# Side-chain edits in a minibinder against a Prevotella conserved domain protein

Target, a conserved domain protein from Prevotella, or one domain of it: METKHQKIPADWAFCFLDGCRRKKECIRYQLGCNLPDDMEICKTVAPPVLGKPSCPRFLKAETVQVAYGFSHIFYDVKSRHSAGMRSAIRTYLGGKGTYYRYLHGEQPLMPEQQQWIRQLFAGYGYSGNVEFDRYADLPRLYAADS

Starting minibinder, 78 residues: GDFEDEVFALFVQLWVAYQYGMSKRIIRRLQRKLRRLARKYPRKFRRAVRKYARILRRLARENPKYRRSYRRIVRIAQ

Computed backbone of the complex, before any changes:
């Protein structure tokens, strides 16, 4: 198999709570129903969430278009703007090490992150399309706002 | 220089946060950083605002909440 699937982070929580009213809509539960055969230990949503009015760990089961890599987005950017824009993206994406994982296409950019970068370019006055290096349709594994 | 470009980048990030509707926590963090720079380096901060005045004025026109925050921050450096 040549398909490059997004790996689920080791600290990402599955859910096995059969009592959850929204389990069919939640990606944590759906993936919990189909764990990889070689997985022996995993992080899970704790049962006390069932006592809450709404689950704080709920994540809608949906497919989203992710982007991999942004090696060419600065091609037409003025040099005096480039350093500040790269710094802004680095801060937004969580630091230097994380920045390079996104830049090189090792970690997918969620639609929210793509839109944030597009808005950054628009704020600087760049009206052209921001073209990421490649795109794929993947399950949403991260909340829209952290 | 690098300082002026950093101040400008922070103002654009603040504008994006208002335009995209990002959390209050993110907006407050950006405001605190800009206020710290305005207090610590008021002359350099004013220079940064002048260098990028055309773009910063456009951003303020586009978002009233951003404009209010922008004006309050710039006033610190006066």
């Amino acid at each position: 198999m040549e398909t490059k699937h997004q790996k689920i982070p080791a600290d990402w929580a599955f859910c096995f709570l059969d009592g959850c009213r929204r389990k069919k809509e939640c990606i944590r539960y759906q993936l919990g129903c189909n764990l990889p055969d070689d997985m022996e230990i995993c992080k899970t949503v704790a049962p006390p969430v069932l006592g809450k009015p709404s689950c704080p760990r709920f994540l809608k089961a949906e497919t989203v278009q992710v982007a991999y890599g942004f090696s060419h987005i600065f091609y037409d950017v003025k040099s005096r703007h480039s350093a500040g824009m790269r710094s802004a993206i680095r801060t937004y994406l969580g630091g230097k090490g994380t920045y390079y994982r996104y830049l090189h296409g090792e970690q997918p950019l969620m639609p929210e992150q793509q839109q944030w970068i597009r808005q950054l370019f628009a704020g600087y006055g760049y009206s052209g399309n921001v073209e990421f290096d490649r795109y794929a349709d993947l399950p949403r594994l991260y909340a829209a706002d952290s | 220089g690098d300082f002026e470009d950093e101040v400008f980048a922070l103002f654009v990030q603040l504008w994006v946060a208002y335009q995209y509707g990002m959390s209050k926590r993110i907006i407050r963090r950006l405001q605190r950083k800009l206020r710290r720079l305005a207090r610590k380096y008021p002359r350099k901060f004013r220079r940064a605002v002048r260098k990028y005045a055309r773009i910063l004025r456009r951003l303020a026109r586009e978002n009233p909440k951003y404009r209010r925050s922008y004006r309050r921050i710039v006033r610190i450096a006066q």

The site was a largely helical surface around target Gly84, Trp116, Gly123 and Tyr124, combining aromatic side chains with backbone left exposed by glycines. Binder helix 1 supplied most of the interface, and helix 3 met the target at Gly123.

All structures and outcomes here were computed, not measured. Each mutant was made from the reference, the best design up to that point, and compared with it. Edits always refer to binder residues.

## 1. Glu6 to Lys

The Lys6 mutant was predicted to bind less avidly than the reference, here the starting design. Glu6, in helix 1, had no stable contact with the target, and the mutant could not be placed with confidence. The edit reversed a charge, but the contacts did not explain the loss.

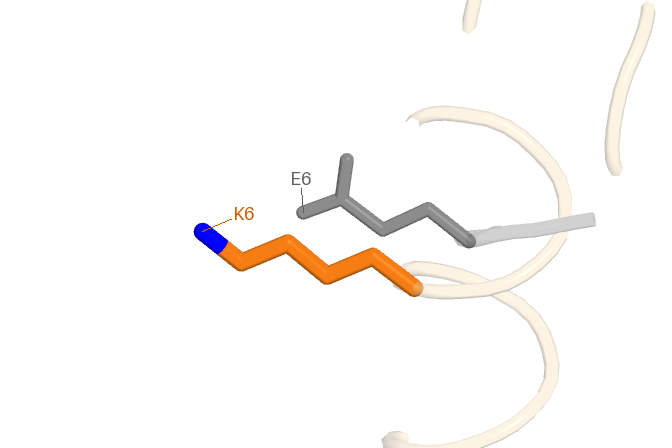
Glu6 to Lys, with the old side chain gray and the new one orange; target residues, blue in these close-ups, were too distant to draw here. Only one of the repeated predictions is pictured each time, with dashes for its possible hydrogen bonds; some don't hold up in repeat predictions, and the text doesn't count them.

## 2. Val12 to Tyr

The predicted binding outlook for Val12 to Tyr was negative. Val12, in helix 1, rested against target Gly123 and Tyr124, whereas the mutant had no reliable pose. Glycine lets a neighbouring helix approach closely, so there may have been too little room for a tyrosine ring.

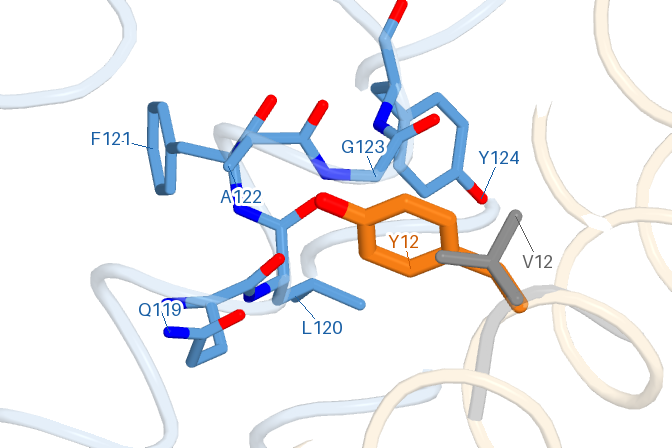
Val12 to Tyr, laid onto the reference pose beside target residues Gln119 through Tyr124.

## 3. Ile55 to Val and Leu59 to Ala

The takeaway for this pair was that modelled binding deteriorated. In helix 3, Ile55 had grazed target Gly123 and Tyr124, and Leu59 had lain against Gly123. The mutant's placement was uncertain. Shortening both side chains plausibly removed nonpolar cover from this patch, though their effects could not be separated.

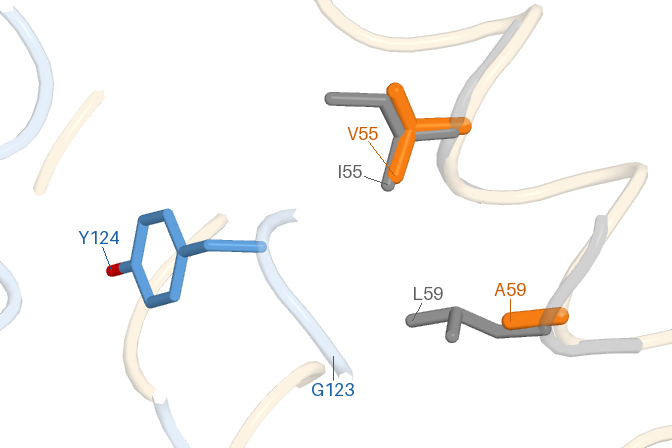
Ile55 to Val and Leu59 to Ala, laid onto the reference pose with target Gly123 and Tyr124.

## 4. Arg58 to Lys

For the Lys58 mutant, the computed result was a loss of binding relative to the reference. Arg58, in helix 3, formed a hydrogen bond to the backbone of target Gly123. Lysine preserved the positive charge but gave no dependable complex, suggesting that arginine's reach or hydrogen-bonding geometry mattered.

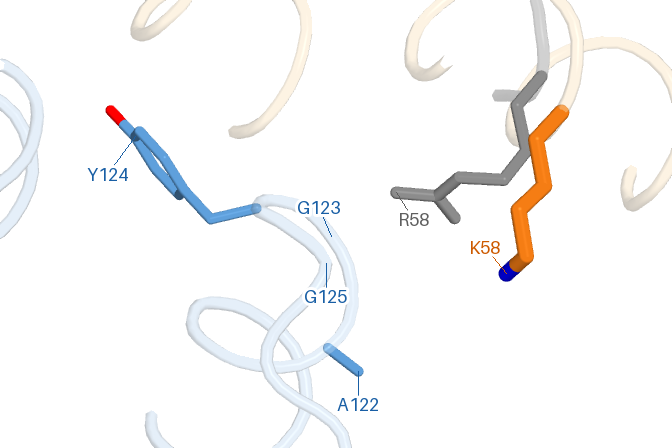
Arg58 to Lys beside target Ala122, Gly123, Tyr124 and Gly125.

## 5. Gln19 to Leu and Arg58 to Gln

These edits gave a worse predicted binder. Gln19, in helix 1, had only brushed target Gln119, while Arg58 had bonded to the target backbone at Gly123. The shorter, neutral glutamine may have failed to replace that bond, but the pose was unresolved and Leu19 could also have contributed.

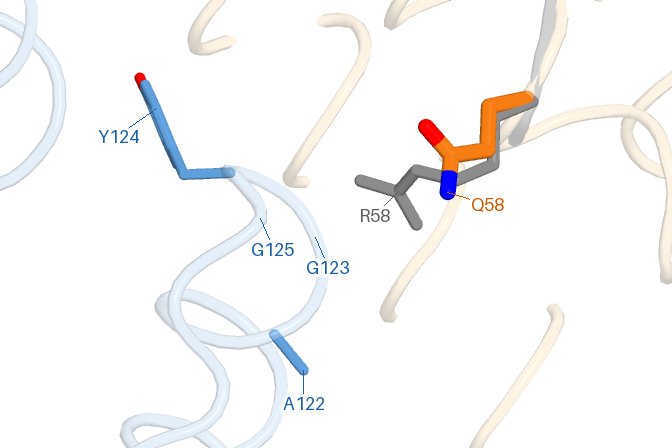
Arg58 to Gln, laid onto the reference pose near target residues Ala122 through Gly125.

## 6. Asp5 to Glu and Tyr20 to Ala

With these edits, the binder was expected to bind less tightly. Near opposite ends of helix 1, Asp5 had lightly touched target Arg80, and Tyr20 had leaned on target Glu112 and Gln115. No trustworthy pose emerged. Removing the aromatic ring was the larger chemical change, but neither edit was tested alone.

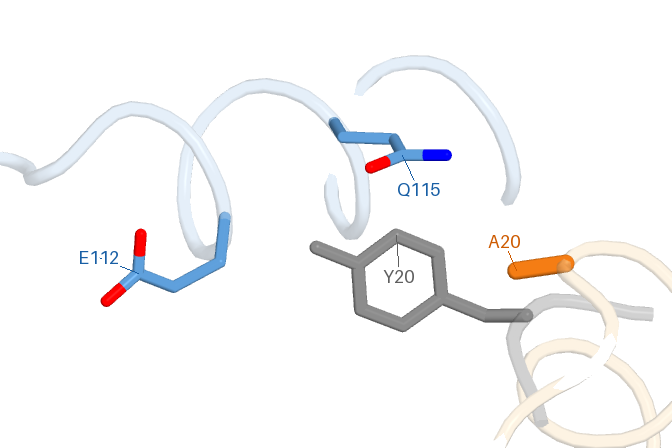
Tyr20 to Ala beside target Glu112 and Gln115.

## 7. Ala9 to Tyr and Trp15 to Leu

This mutant was predicted to bind less avidly than the reference. Both helix 1 residues had faced target glycines, Ala9 at Gly84 and Trp15 at Gly123. The mutant lacked a convincing pose, perhaps through crowding at position 9, loss of the broad tryptophan surface, or both.

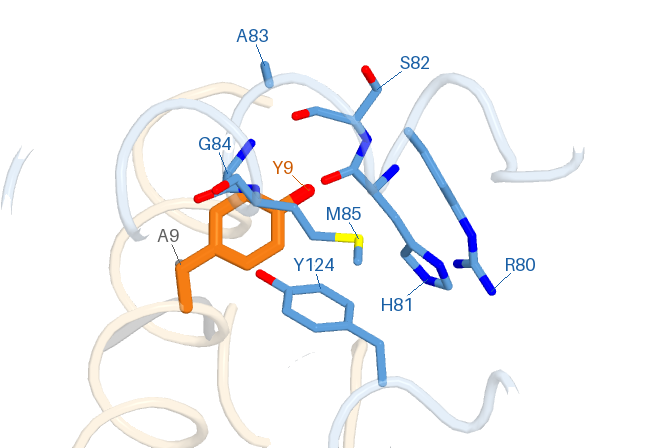
Ala9 to Tyr, laid onto the reference pose with target residues Arg80 through Met85 and Tyr124.

## 8. Ala9 to Val

The computed binding outlook for Ala9 to Val was negative. Alanine's methyl group had fitted against target Gly84, and with valine the binder could not be positioned reliably. A branched side chain may have been too bulky there, and valine also favors helices less than alanine does.

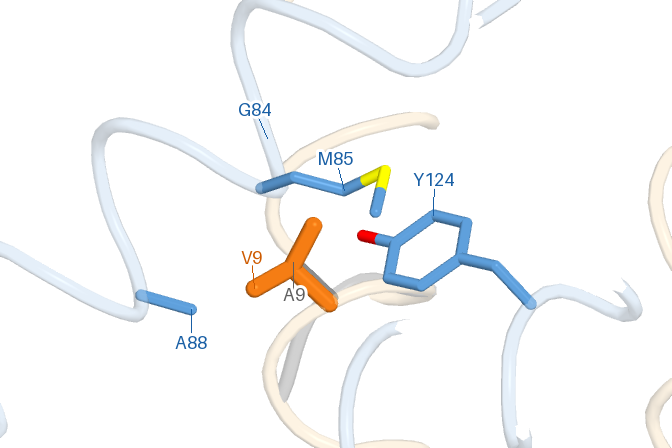
Ala9 to Val, laid onto the reference pose near target Gly84, Met85, Ala88 and Tyr124.

## 9. Met22 to Lys

The takeaway for Met22 to Lys was a decline in predicted binding. From a binder loop, Met22 had contacted target Tyr92 and Trp116, while the mutant's arrangement remained uncertain. These aromatic residues probably suited a nonpolar neighbour better than a charged amine, which is costly to remove from water.

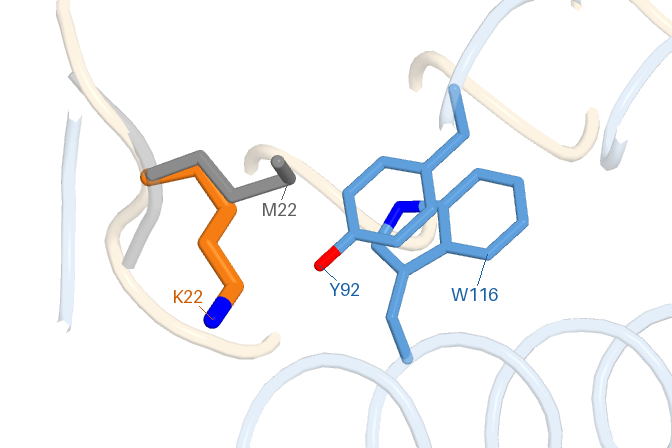
Met22 to Lys, laid onto the reference pose beside target Tyr92 and Trp116.

## 10. Val12 to Lys and Tyr20 to Phe

The modelled result for this pair was weaker binding than the reference, with no well-defined pose. Lysine put length and charge where Val12 had met target Gly123 and Tyr124, and phenylalanine removed a hydroxyl from the ring facing target Glu112 and Gln115. The lysine seemed the likelier cause, although it was not isolated.

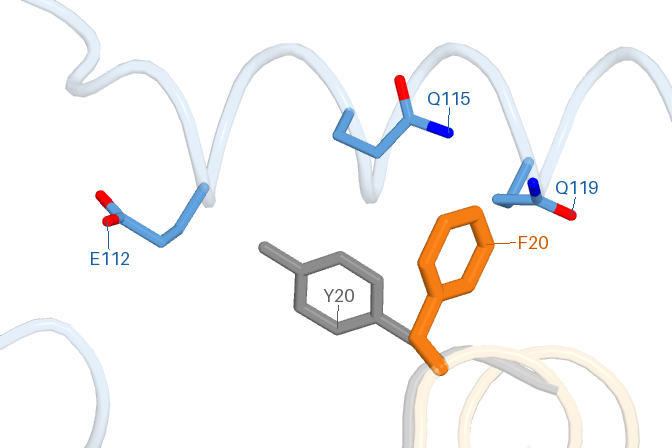
Tyr20 to Phe, laid onto the reference pose with target Glu112, Gln115 and Gln119.

## 11. Ala9 to Ile

Ala9 to Ile made a worse predicted binder. No reliable complex showed what replaced alanine's contact with target Gly84. Together with the valine and tyrosine mutants, this suggested that the starting design had little space at position 9.

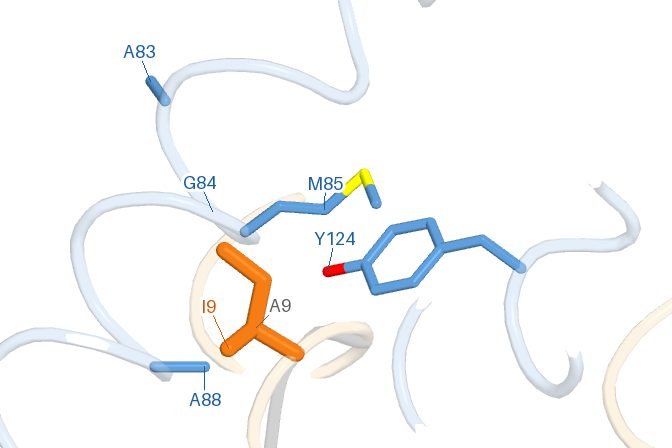
Ala9 to Ile, laid onto the reference pose near target Ala83, Gly84, Met85, Ala88 and Tyr124.

## 12. Gln13 to Tyr and Val16 to Ile

With these helix 1 edits, the binder was expected to hold the target less tightly. Gln13 had lain against target Ala88 and Trp116, and Val16 against target Trp116 and Gln119. Both edits added bulk around the same tryptophan, but the pose was uncertain and neither could be singled out.

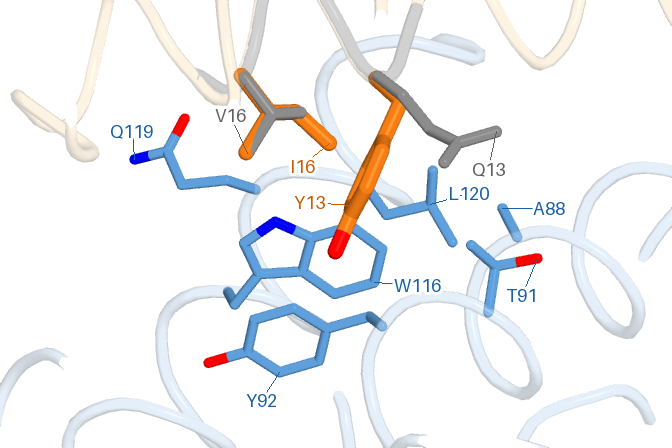
Gln13 to Tyr and Val16 to Ile, laid onto the reference pose with target Ala88, Tyr92, Trp116, Gln119 and Leu120.

## 13. Phe8 to Leu

The Leu8 mutant was predicted to bind far more avidly than the reference. Both side chains, in helix 1, contacted target Tyr124, so a change of partner did not explain the gain. The smaller leucine may have fitted against the tyrosine more easily while keeping the contact hydrophobic. This mutant replaced the starting design as the reference.

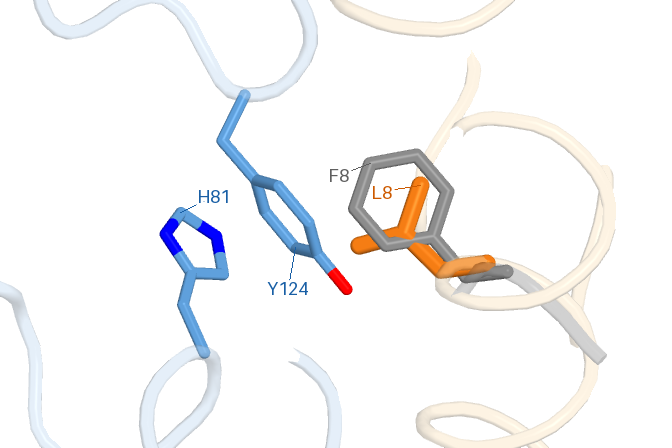
Phe8 to Leu beside target His81 and Tyr124.

## 14. Val16 to Met and Tyr66 to Phe

The predicted binding outlook for this pair was positive. Met16 retained valine's contacts with target Trp116 and Gln119 and also reached Leu120. Position 66, in helix 4, had no persistent target contact before or after. Relative to the Leu8 reference, binder Gln13 exchanged target Ala88 for Trp116, and binder Tyr20 lost its contact with target Glu112, including a hydrogen bond to that residue's backbone.

Methionine's long, flexible side chain plausibly filled nonpolar space beyond valine's reach, although a contribution from Phe66 could not be excluded. Both edits joined Leu8 in the new reference.

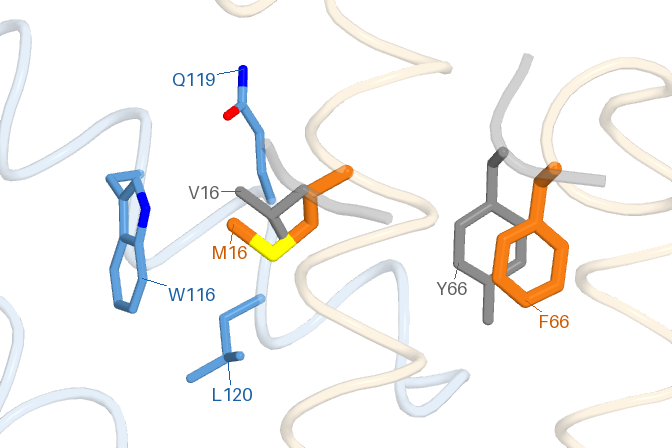
Val16 to Met and Tyr66 to Phe, with target Trp116, Gln119 and Leu120.

## 15. Asp5 to Trp and Arg58 to Asn

The takeaway for these edits was that computed binding deteriorated sharply. Asp5 had skimmed target Arg80, Ala83, Gly84 and Tyr124, and Arg58 had kept its hydrogen bond to target Gly123. The mutant could not be confidently placed. Tryptophan may have crowded the interface, and asparagine may have been too short to make the bond, but their shares were unknown.

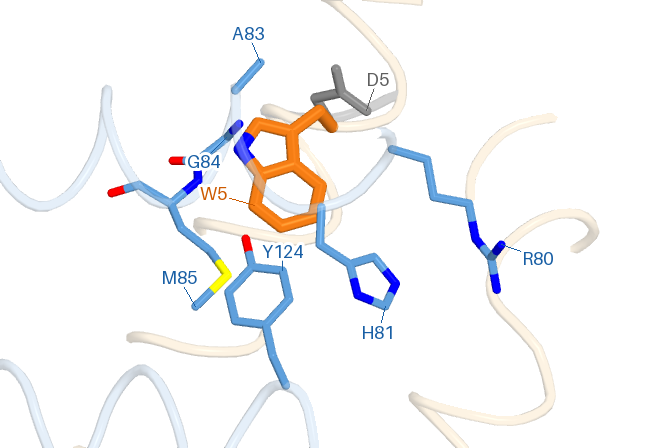
Asp5 to Trp, laid onto the reference pose near target Arg80, His81, Ala83, Gly84, Met85 and Tyr124.

## 16. Val12 to Met

For the Met12 mutant, the predicted result was a loss of binding relative to the reference. Like valine, methionine contacted target Gly123 and Tyr124. Elsewhere, binder Asp5 settled against target Arg80, binder Trp15 reached target Gln119, and binder Gln13 moved from target Trp116 to Ala88. These shifts suggested that the longer side chain displaced helix 1, consistent with the losses in the other mutants that enlarged position 12.

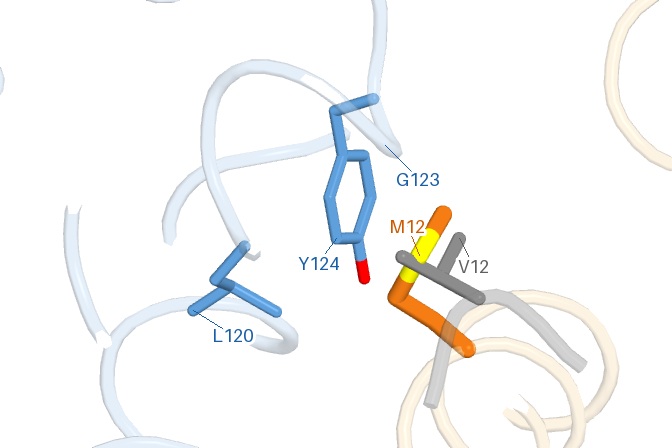
Val12 to Met beside target Leu120, Gly123 and Tyr124.

## The best design and what the predictions favored

The best design was mutant 14, carrying Phe8 to Leu, Val16 to Met and Tyr66 to Phe. It was predicted to bind far better than the start, and its interface was modelled with confidence.

Final sequence: GDFEDEVLALFVQLWMAYQYGMSKRIIRRLQRKLRRLARKYPRKFRRAVRKYARILRRLARENPKFRRSYRRIVRIAQ

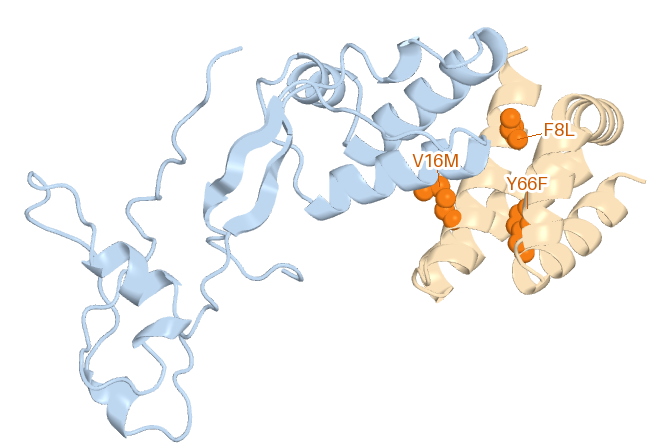
The final complex, with the target pale blue, the binder pale orange, and binder Leu8, Met16 and Phe66 as orange spheres.

The predictions favored a closely fitted, mostly nonpolar face on binder helix 1. Its core was leucine at position 8 against target Tyr124, compact valine at 12 against Gly123 and Tyr124, and flexible methionine at 16 against Trp116, Gln119 and Leu120, the last tested only alongside Phe66. Binder Gln13, Trp15 and Tyr20 bordered this core, contacting target Trp116, Gly123 and Gln119, respectively.

On helix 3, the predictions favored sizeable aliphatic residues, with Ile55 at target His81 and Leu59 at target Gly123, and arginine at 58 to bond with the Gly123 backbone. Every mutant that replaced this arginine fared worse. The predictions also weighed against enlarging Ala9 or Val12 opposite the target's glycines and against lysine at 6 or 22, although positions 6, 9 and 22 were tested only in the starting design.